# Nanobody design against Ethylene-overproduction protein 1-like

Target, Ethylene-overproduction protein 1-like from Pentapetalae (possibly a single domain): MDDHKEAEAIAELTKVISFKPDLQLLHLRAASYDSMGDLTSTIRDCEAALCLDSSHTDTLDLYQKVQQRAKEQLPT

Starting nanobody (VHH): EVQLQASGGGLVQPGGSLRLSCAASGIISSISATSWYRQAPGKQREVVATISSDGRISYQDSVEGRFTISRDMAKNTVYLQMNSLKPEDTAVYFCNALTTSGGFLFYWGQGTQVTVSS

Predicted complex (target, then binder):
């Protein structure tokens, strides 16, 4: 997987989010971390977005799916 | 810490209506949002409607205009009015509470089956 584009997006989002937290930007950063497989960072950004708007359906979908994946890990 | 009891599912013809109920008990003051999710056979669970504690409401695009989420604060019950039901709405529906006491936690109710069949 080429993570270079996700990492660049995360860096730019982080600059803007640090200035002013924003629901849509936090969701986008969470989605970018999720595509890189970084569950911890995905969860953190979903929770930050849900603090701003706990009804945001796209963030709720991502958050519950990441939580479910973490709980359903099985030995291989 | 939060218990949810979902009810109201059933078998209905296309174009029909059902109302689902989700009664909450326990430490309900910690609830930040109550949501209805659904899971069709072989698919991942997905959120269909949410109402936050401050009254904000969001819907999945595929149900907006057909489903209405509402809350009776005196009964601590959240409803999902489902109108104009379609076969693709067939799923097990779950209510869910997101709480913020000491971190974010999901609490799930037992599922209720909704079947839309001609």
């Amino acid at each position: 997987m080429d993570d270079h584009k996700e990492a660049e997006a995360i860096a730019e989002l982080t600059k803007v989010i640090s200035f002013k937290p924003d629901l849509q930007l936090l969701h986008l950063r969470a989605a970018s971390y999720d595509s890189m497989g970084d569950l911890t960072s995905t969860i953190r950004d979903c929770e930050a977005a849900l603090c701003l708007d706990s009804s945001h359906t796209d963030t709720l979908d991502l958050y519950q799916k990441v939580q479910q994946r973490a709980k359903e890990q099985l030995p291989t | 810490e939060v218990q949810l009891q979902a009810s109201g599912g059933g078998l209905v013809q296309p174009g029909g209506s059902l109302r689902l109920s989700c009664a909450a008990s326990g430490i309900i003051s910690s609830i930040s949002a109550t949501s209805w999710y659904r899971q069709a056979p072989g698919k991942q669970r997905e959120v269909v409607a949410t109402i936050s504690s401050d009254g904000r409401i969001s819907y999945q695009d595929s149900v907006e205009g057909r489903f209405t989420i509402s809350r009776d604060m005196a009964k601590n019950t959240v409803y999902l009015q489902m109108n104009s039901l379609k076969p693709e709405d067939t799923a097990v529906y779950f209510c869910n509470a997101l709480t913020t006491s000491g971190g974010f936690l999901f609490y799930w109710g037992q599922g209720t089956q909704v079947t839309v069949s001609s």

The site is mostly helical, spanning target E47 to R69, with a loop at D53, S54 and S55. The nanobody meets this loop with CDR1 and CDR2, and the helices mainly with CDR3 and its framework.

All structures and binding outcomes here come from prediction, not experiment. Each design mutates the baseline, the best sequence so far. Numbering is sequential along each chain rather than by an antibody scheme, and residues belong to the nanobody unless marked as the target's.

## 1. T100K

T100, in CDR3, has no stable contact with the target. When T100K is introduced, predicted binding improves, and this becomes the baseline. The longer lysine just reaches target C51, and framework R45 gains a hydrogen bond to target Q64. With so little direct contact, the benefit may be indirect.

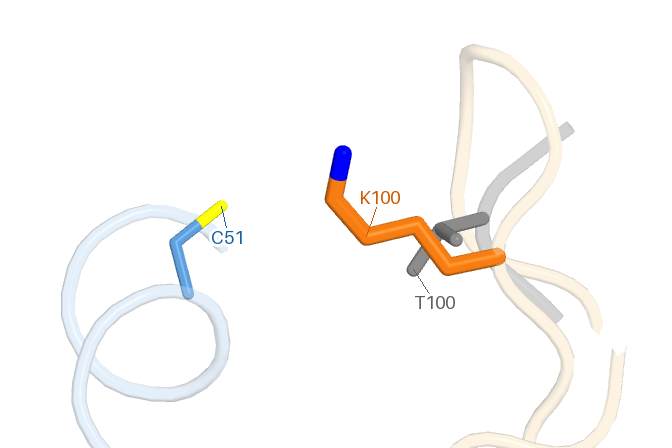
T100K near target C51, with the old side chain gray, the new one orange and target residues blue. In every panel, a dashed line is a polar contact in that particular model; only those that persist from model to model count as bonds in the text.

## 2. T50H, F106W

T50 in CDR2 rests against target S55 and L60, and F106 in CDR3 against target L60, Y63 and Q64. After T50H and F106W, predicted affinity is far lower, and no reliable complex emerges. Both side chains grow within the interface, so either could crowd it.

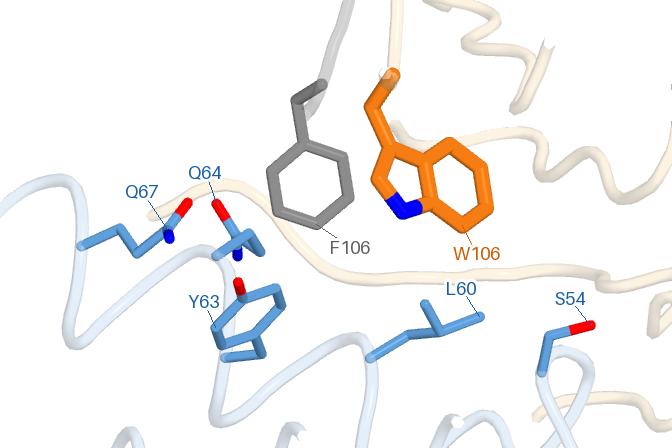
F106W overlaid on the baseline pose, with target L60, Y63 and Q64.

## 3. T50P

T50P alone replaces the threonine lying against target S55 and L60. Modelled binding strength seems far lower than for the baseline, and the nanobody cannot be placed with confidence. Proline removes a hydroxyl and a backbone NH and restricts the chain, which this sequence may accommodate poorly.

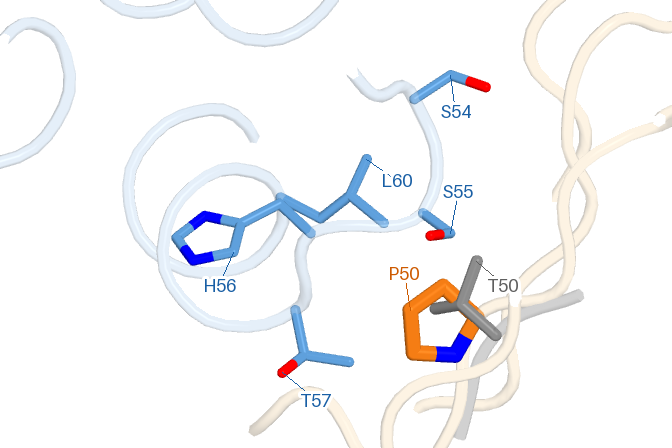
T50P overlaid on the baseline pose, with target S55, T57 and L60.

## 4. T50P, S53N, F106M

T50 contacts target S55 and L60, CDR2's S53 has no lasting contact, and F106 contacts target L60, Y63 and Q64. Introduce T50P, S53N and F106M and the result is a predicted improvement, making this the baseline.

P50 keeps the threonine's partners and adds target T57, while N53 stays free. M106 holds target Y63 and Q64 but leaves L60, and framework W108 now meets target Q64. Since proline alone fares badly, its effect depends on one or both companions. Flexible methionine may let the surfaces settle together.

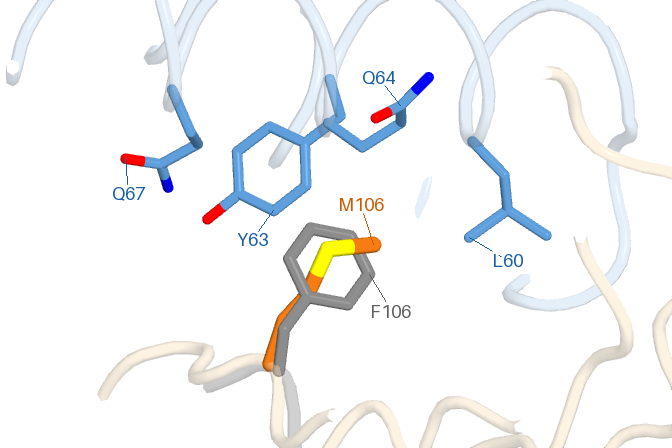
F106M with target L60, Y63, Q64 and Q67.

## 5. S58T, M106W

S58 in CDR2 hydrogen-bonds to the backbone of target S55, and M106 lies against target Y63 and Q64. The computed verdict on S58T with M106W is strongly detrimental, with no dependable binding pose. Tryptophan at 106 again accompanies a steep drop, suggesting limited room, though threonine's extra methyl could also interfere.

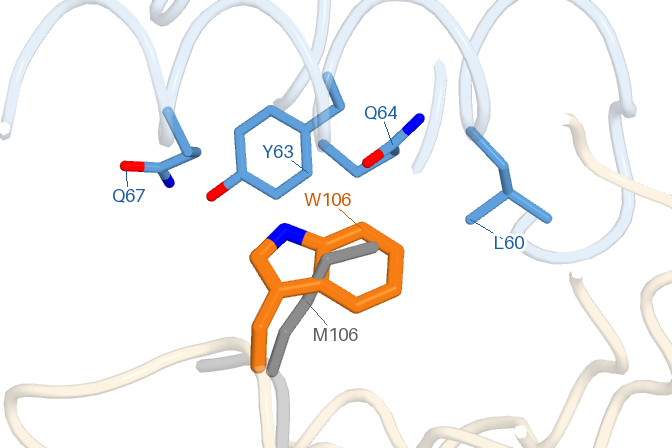
M106W overlaid on the baseline pose, with target L60, Y63 and Q64.

## 6. S32G, S35T, S52N

In CDR1, S32 hydrogen-bonds to target S54 through backbone and side chain, and S35 grazes target L60. S52 in CDR2 skims target S54 and S55. When S32G, S35T and S52N are introduced, predicted binding is greatly weakened and the pose becomes uncertain. Glycine may loosen CDR1, or the larger residues may not fit.

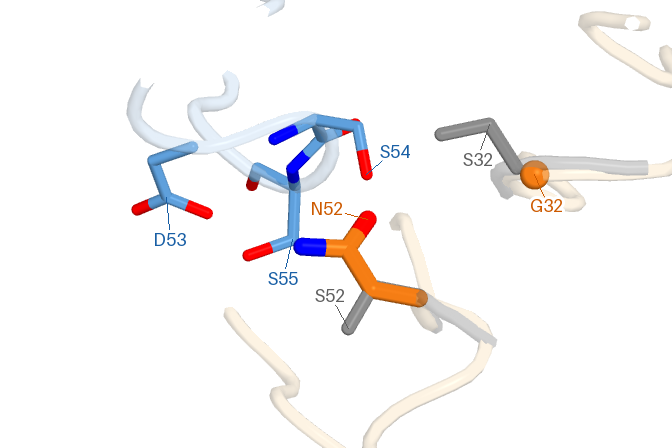
S52N and S32G overlaid on the baseline pose, with target D53, S54 and S55.

## 7. A33V, K100I, L105H

A33 in CDR1 sits against target S54, K100 brushes target C51, and L105 in CDR3 has no regular partner. After A33V, K100I and L105H, predicted affinity is about the same, and the baseline stands.

V33 still meets target S54, I100 lightly touches target L50, C51 and S54, and H105 remains unengaged. S32 loses its hydrogen bonds to target S54, and L98 in CDR3 leaves target L50. Small gains may offset these losses.

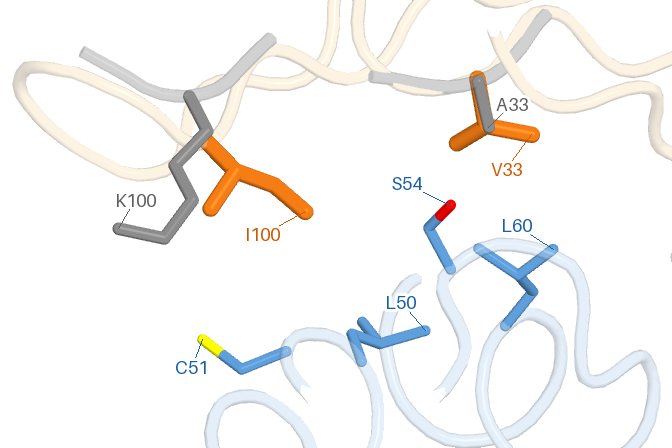
A33V and K100I with target L50, C51 and S54.

## 8. S52G, S58G

S52 skims target S54 and S55, and S58 hydrogen-bonds to the latter's backbone. With S52G and S58G, modelled binding strength seems higher than for the baseline, so both carry forward.

G52 only grazes target S55, and G58 target T57. The S58 bond and the S32 side-chain bond disappear, but L98 gains contact with target S54, and A33 now rests against target S55. Removing the side chains may let the target loop nestle in better, though neither glycine is tested alone.

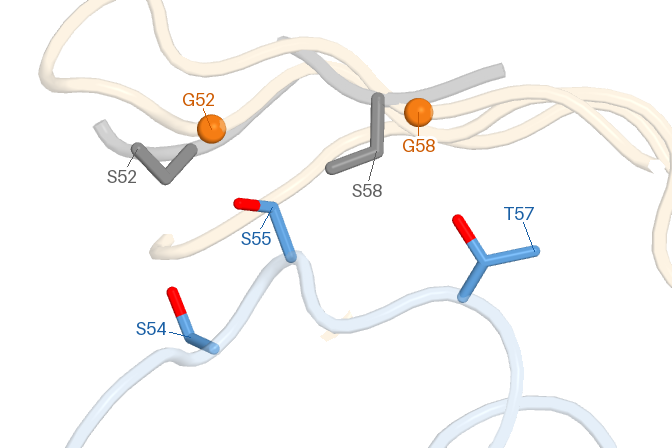
S58G and S52G with target S54, S55 and T57.

## 9. A33V, G52V, Y59Q

A33 rests against target S55, which G52 grazes, and Y59 in CDR2 brushes target T57. Introducing A33V, G52V and Y59Q brings a large decline in predicted binding.

V33 shifts to target S54, V52 presses against target S54 and S55, and Q59 still brushes target T57. Lost are the S32 backbone bond to target S54, the packing of CDR2's R56 against target D53, and L98's contact with target L50. The branched valines plausibly push the target loop out of place.

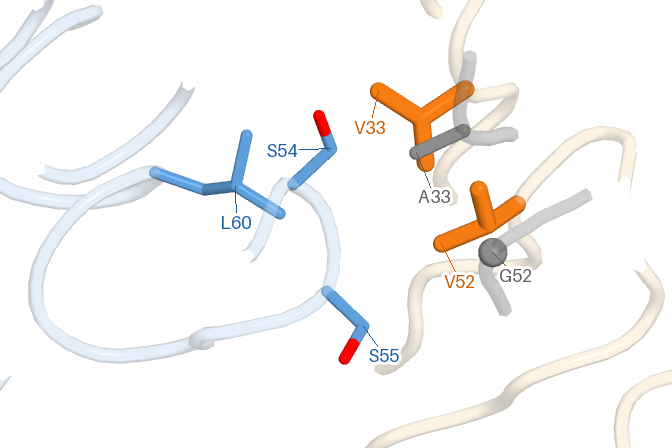
A33V and G52V with target S54, S55 and L60.

## 10. Y59F

Y59F removes the hydroxyl from a tyrosine that only brushes target T57. The mutation is predicted to be detrimental. F59 keeps that light contact. In the framework, Y37 gains a hydrogen bond to the backbone of target L60 while Q44 leaves target K65, and L98 loses target S54. These distant changes suggest a shifted pose, but the local contacts do not explain it.

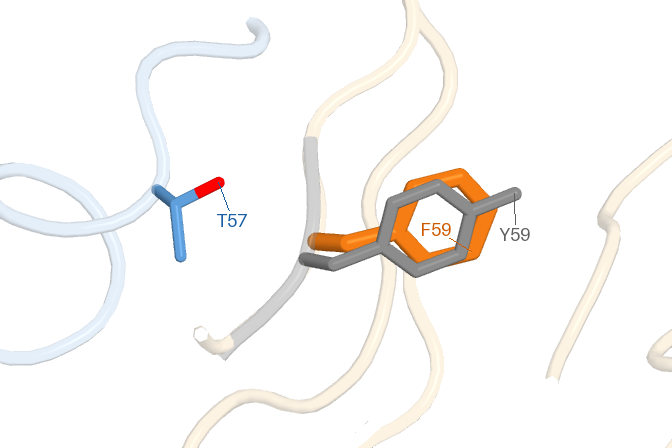
Y59F beside target T57.

## 11. K100R, S101G

K100 lightly touches target C51, and its CDR3 neighbour S101 has no persistent contact. When K100R and S101G are introduced, predicted binding is essentially unchanged, and neither is kept. R100 sits more fully against target C51, while G101 stays free. Arginine preserves the charge, and extra contact here apparently adds little.

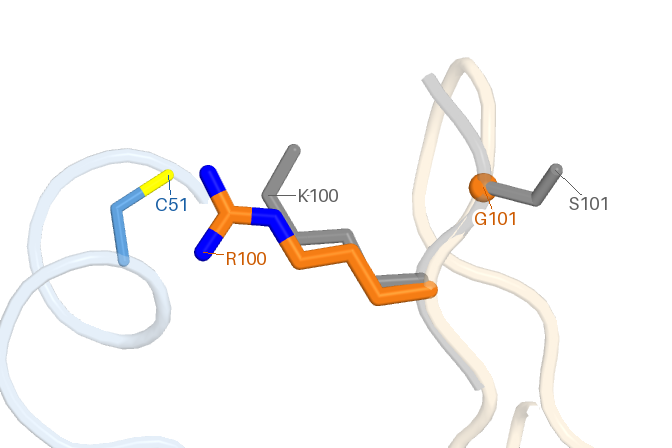
K100R and S101G with target C51.

## 12. S32N, G58S, L105I

The S32 backbone hydrogen-bonds to target S54, G58 grazes target T57, and L105 is unengaged. After S32N, G58S and L105I, predicted affinity is lower.

N32 keeps the backbone bond and I105 finds no partner. The restored S58 hydrogen-bonds to target T57 and the backbone of target S55. More hydrogen bonds need not help, since polar groups give up water to form them, but any of these mutations could be responsible.

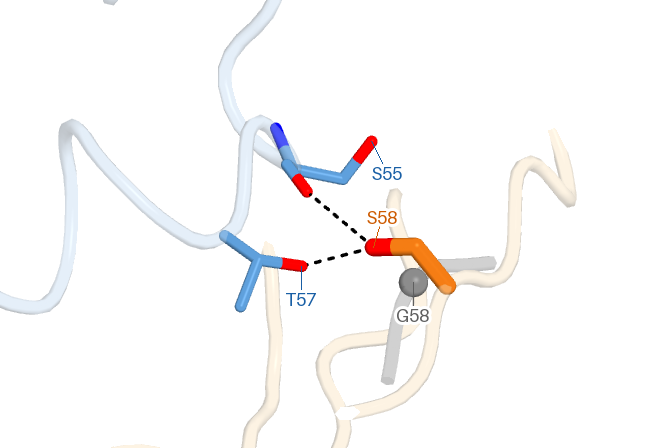
G58S with target S55 and T57.

## 13. R56N, F104Y

R56 forms a salt bridge with target D53, and F104 in CDR3 nestles among target E47, L50, C51 and Y63. With R56N and F104Y, modelled binding strength seems far below the baseline, and no trustworthy pose is found. Neutral asparagine cannot form the salt bridge, and tyrosine brings a hydroxyl to a largely nonpolar patch. Either could account for the drop.

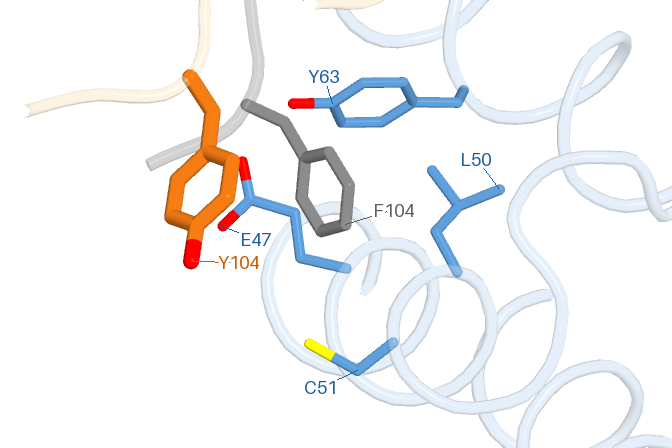
F104Y overlaid on the baseline pose, with target E47, L50, C51 and Y63.

## 14. S32Y, G52Y, M106Y

S32 bonds to target S54 through its backbone, G52 skims target S55, and M106 contacts target Y63 and Q64. Introduce S32Y, G52Y and M106Y and predicted binding falls sharply, leaving the complex poorly defined. The tyrosines probably add too much bulk, consistent with the other enlargements at 52 and 106.

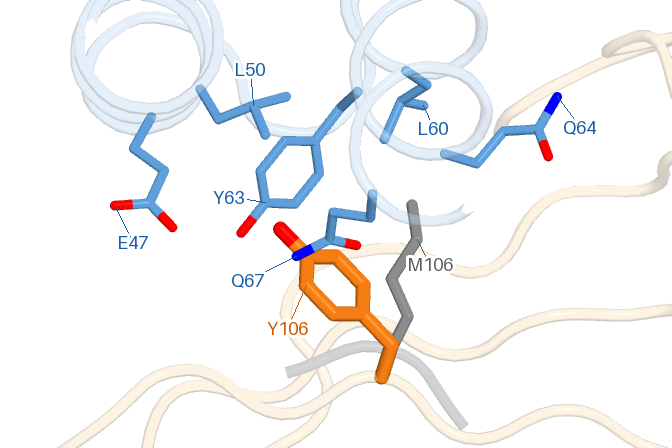
M106Y overlaid on the baseline pose, with target L60, Y63 and Q64.

## 15. A33V

A33V, now on its own, enlarges the alanine resting against target S55. The computed verdict is detrimental. V33 moves to target S54, the S32 backbone bond to that residue breaks, and L98 loses target L50 and S54. Every design with V33 loses this bond and the L50 contact, so valine probably displaces its neighbours, a cost that design 7's different sequence may mask.

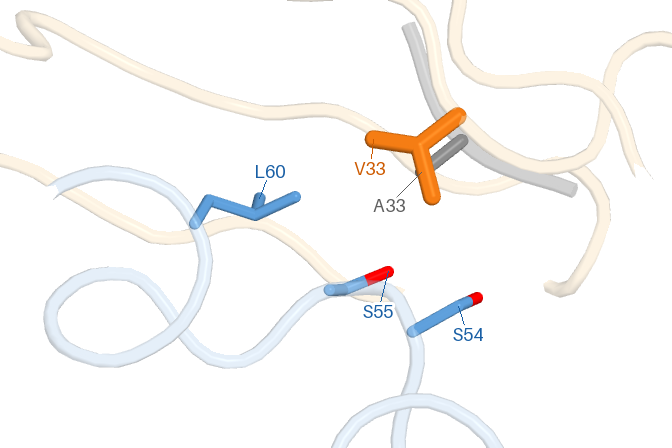
A33V with target S54, S55 and L60.

## 16. P50R, R56N, F104L

P50 contacts target S55, T57 and L60, R56 pairs with target D53, and F104 covers target E47, L50, C51 and Y63. When P50R, R56N and F104L are introduced, predicted binding is severely weakened, with no clear docking arrangement. The combination puts a long, charged residue beside target L60, removes the salt bridge and gives up an aromatic ring, so the cause cannot be singled out.

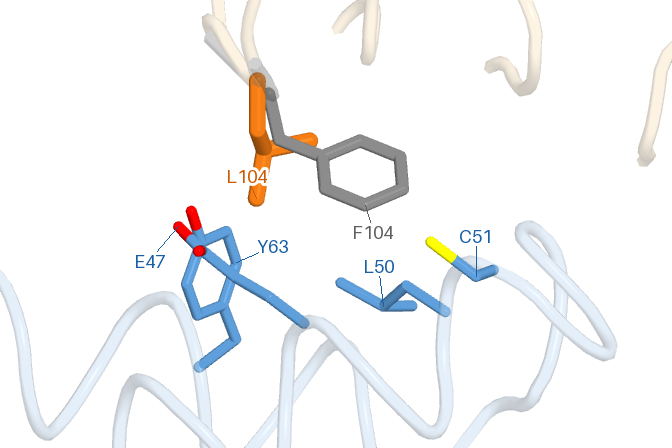
F104L overlaid on the baseline pose, with target E47, L50, C51 and Y63.

## 17. S32A, F104W

S32 bonds through its backbone to target S54, and F104 lies among target E47, L50, C51 and Y63. After S32A and F104W, predicted affinity is about the same, so the baseline stays. A32 retains the bond, which needs no hydroxyl. W104 keeps all of phenylalanine's partners and also reaches target S54, suggesting room for a larger, mostly nonpolar ring.

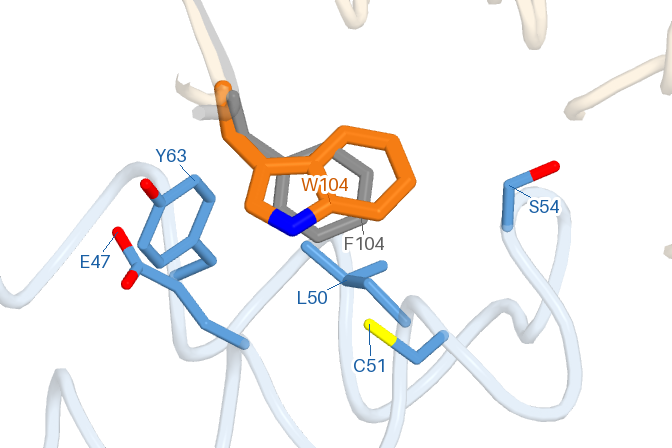
F104W with target E47, L50, C51, S54 and Y63.

## 18. F104R

F104R alone replaces the ring lying against target E47, L50, C51 and Y63. Modelled binding strength seems far lower than for the baseline, and the prediction settles on no reliable pose. Although target E47 is acidic, the patch appears to need nonpolar packing more than a complementary charge.

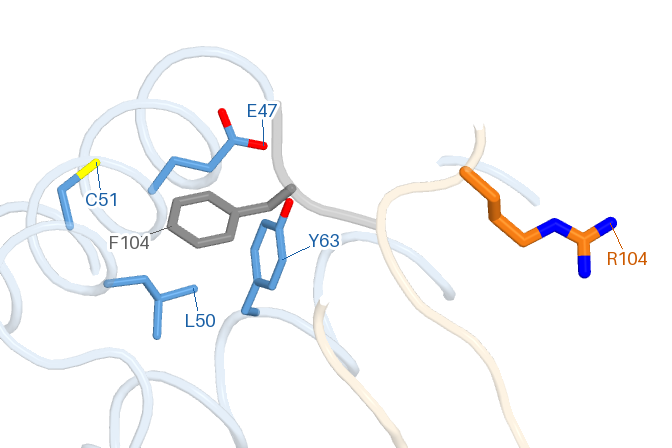
F104R overlaid on the baseline pose, with target E47, L50, C51 and Y63.

## Final design

Design 8 is the best overall, carrying T50P, S52G, S53N, S58G, T100K and F106M. Its interface is modelled with confidence, and it is predicted to bind far better than the starting nanobody.

Final sequence: EVQLQASGGGLVQPGGSLRLSCAASGIISSISATSWYRQAPGKQREVVAPIGNDGRIGYQDSVEGRFTISRDMAKNTVYLQMNSLKPEDTAVYFCNALTKSGGFLMYWGQGTQVTVSS

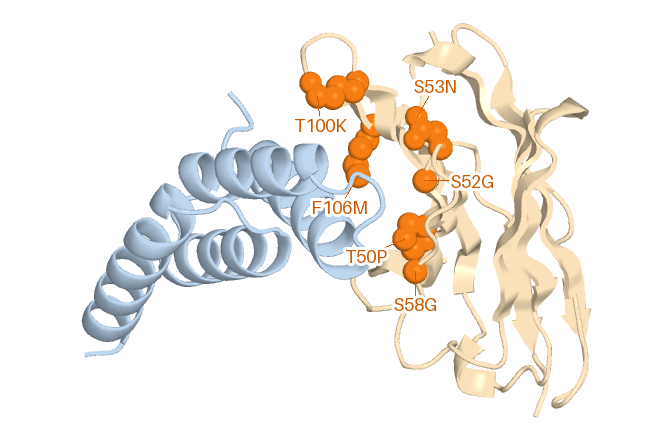
The final complex, with the target pale blue, the nanobody pale orange and side chains that differ from the start as orange spheres.

## What the target wants

On the helices, the predictions favor a hydrophobic aromatic at 104, phenylalanine or possibly tryptophan, against target L50, C51 and Y63, supported by L98. Methionine at 106 suits target Y63 and Q64. The framework also contributes: Y37, R45 and W108 meet target Q64, Q44 meets target K65, and V47 meets target T57 and D61.

Around the target loop, they favor small residues: alanine at 33, glycines at 52 and 58, and a position 32 whose backbone can bond to target S54. R56 supplies the salt bridge to target D53, and Y59 is preferred to phenylalanine. Proline fits at 50 when accompanied by N53 and M106. Lysine beats threonine at 100, where arginine also seems tolerated.

The predictions argue against arginine at 104 and valine at 33. Less certainly, because these are only tested in combination, they disfavor bulk at 50 and 52, tryptophan or tyrosine at 106, and loss of the positive charge at 56.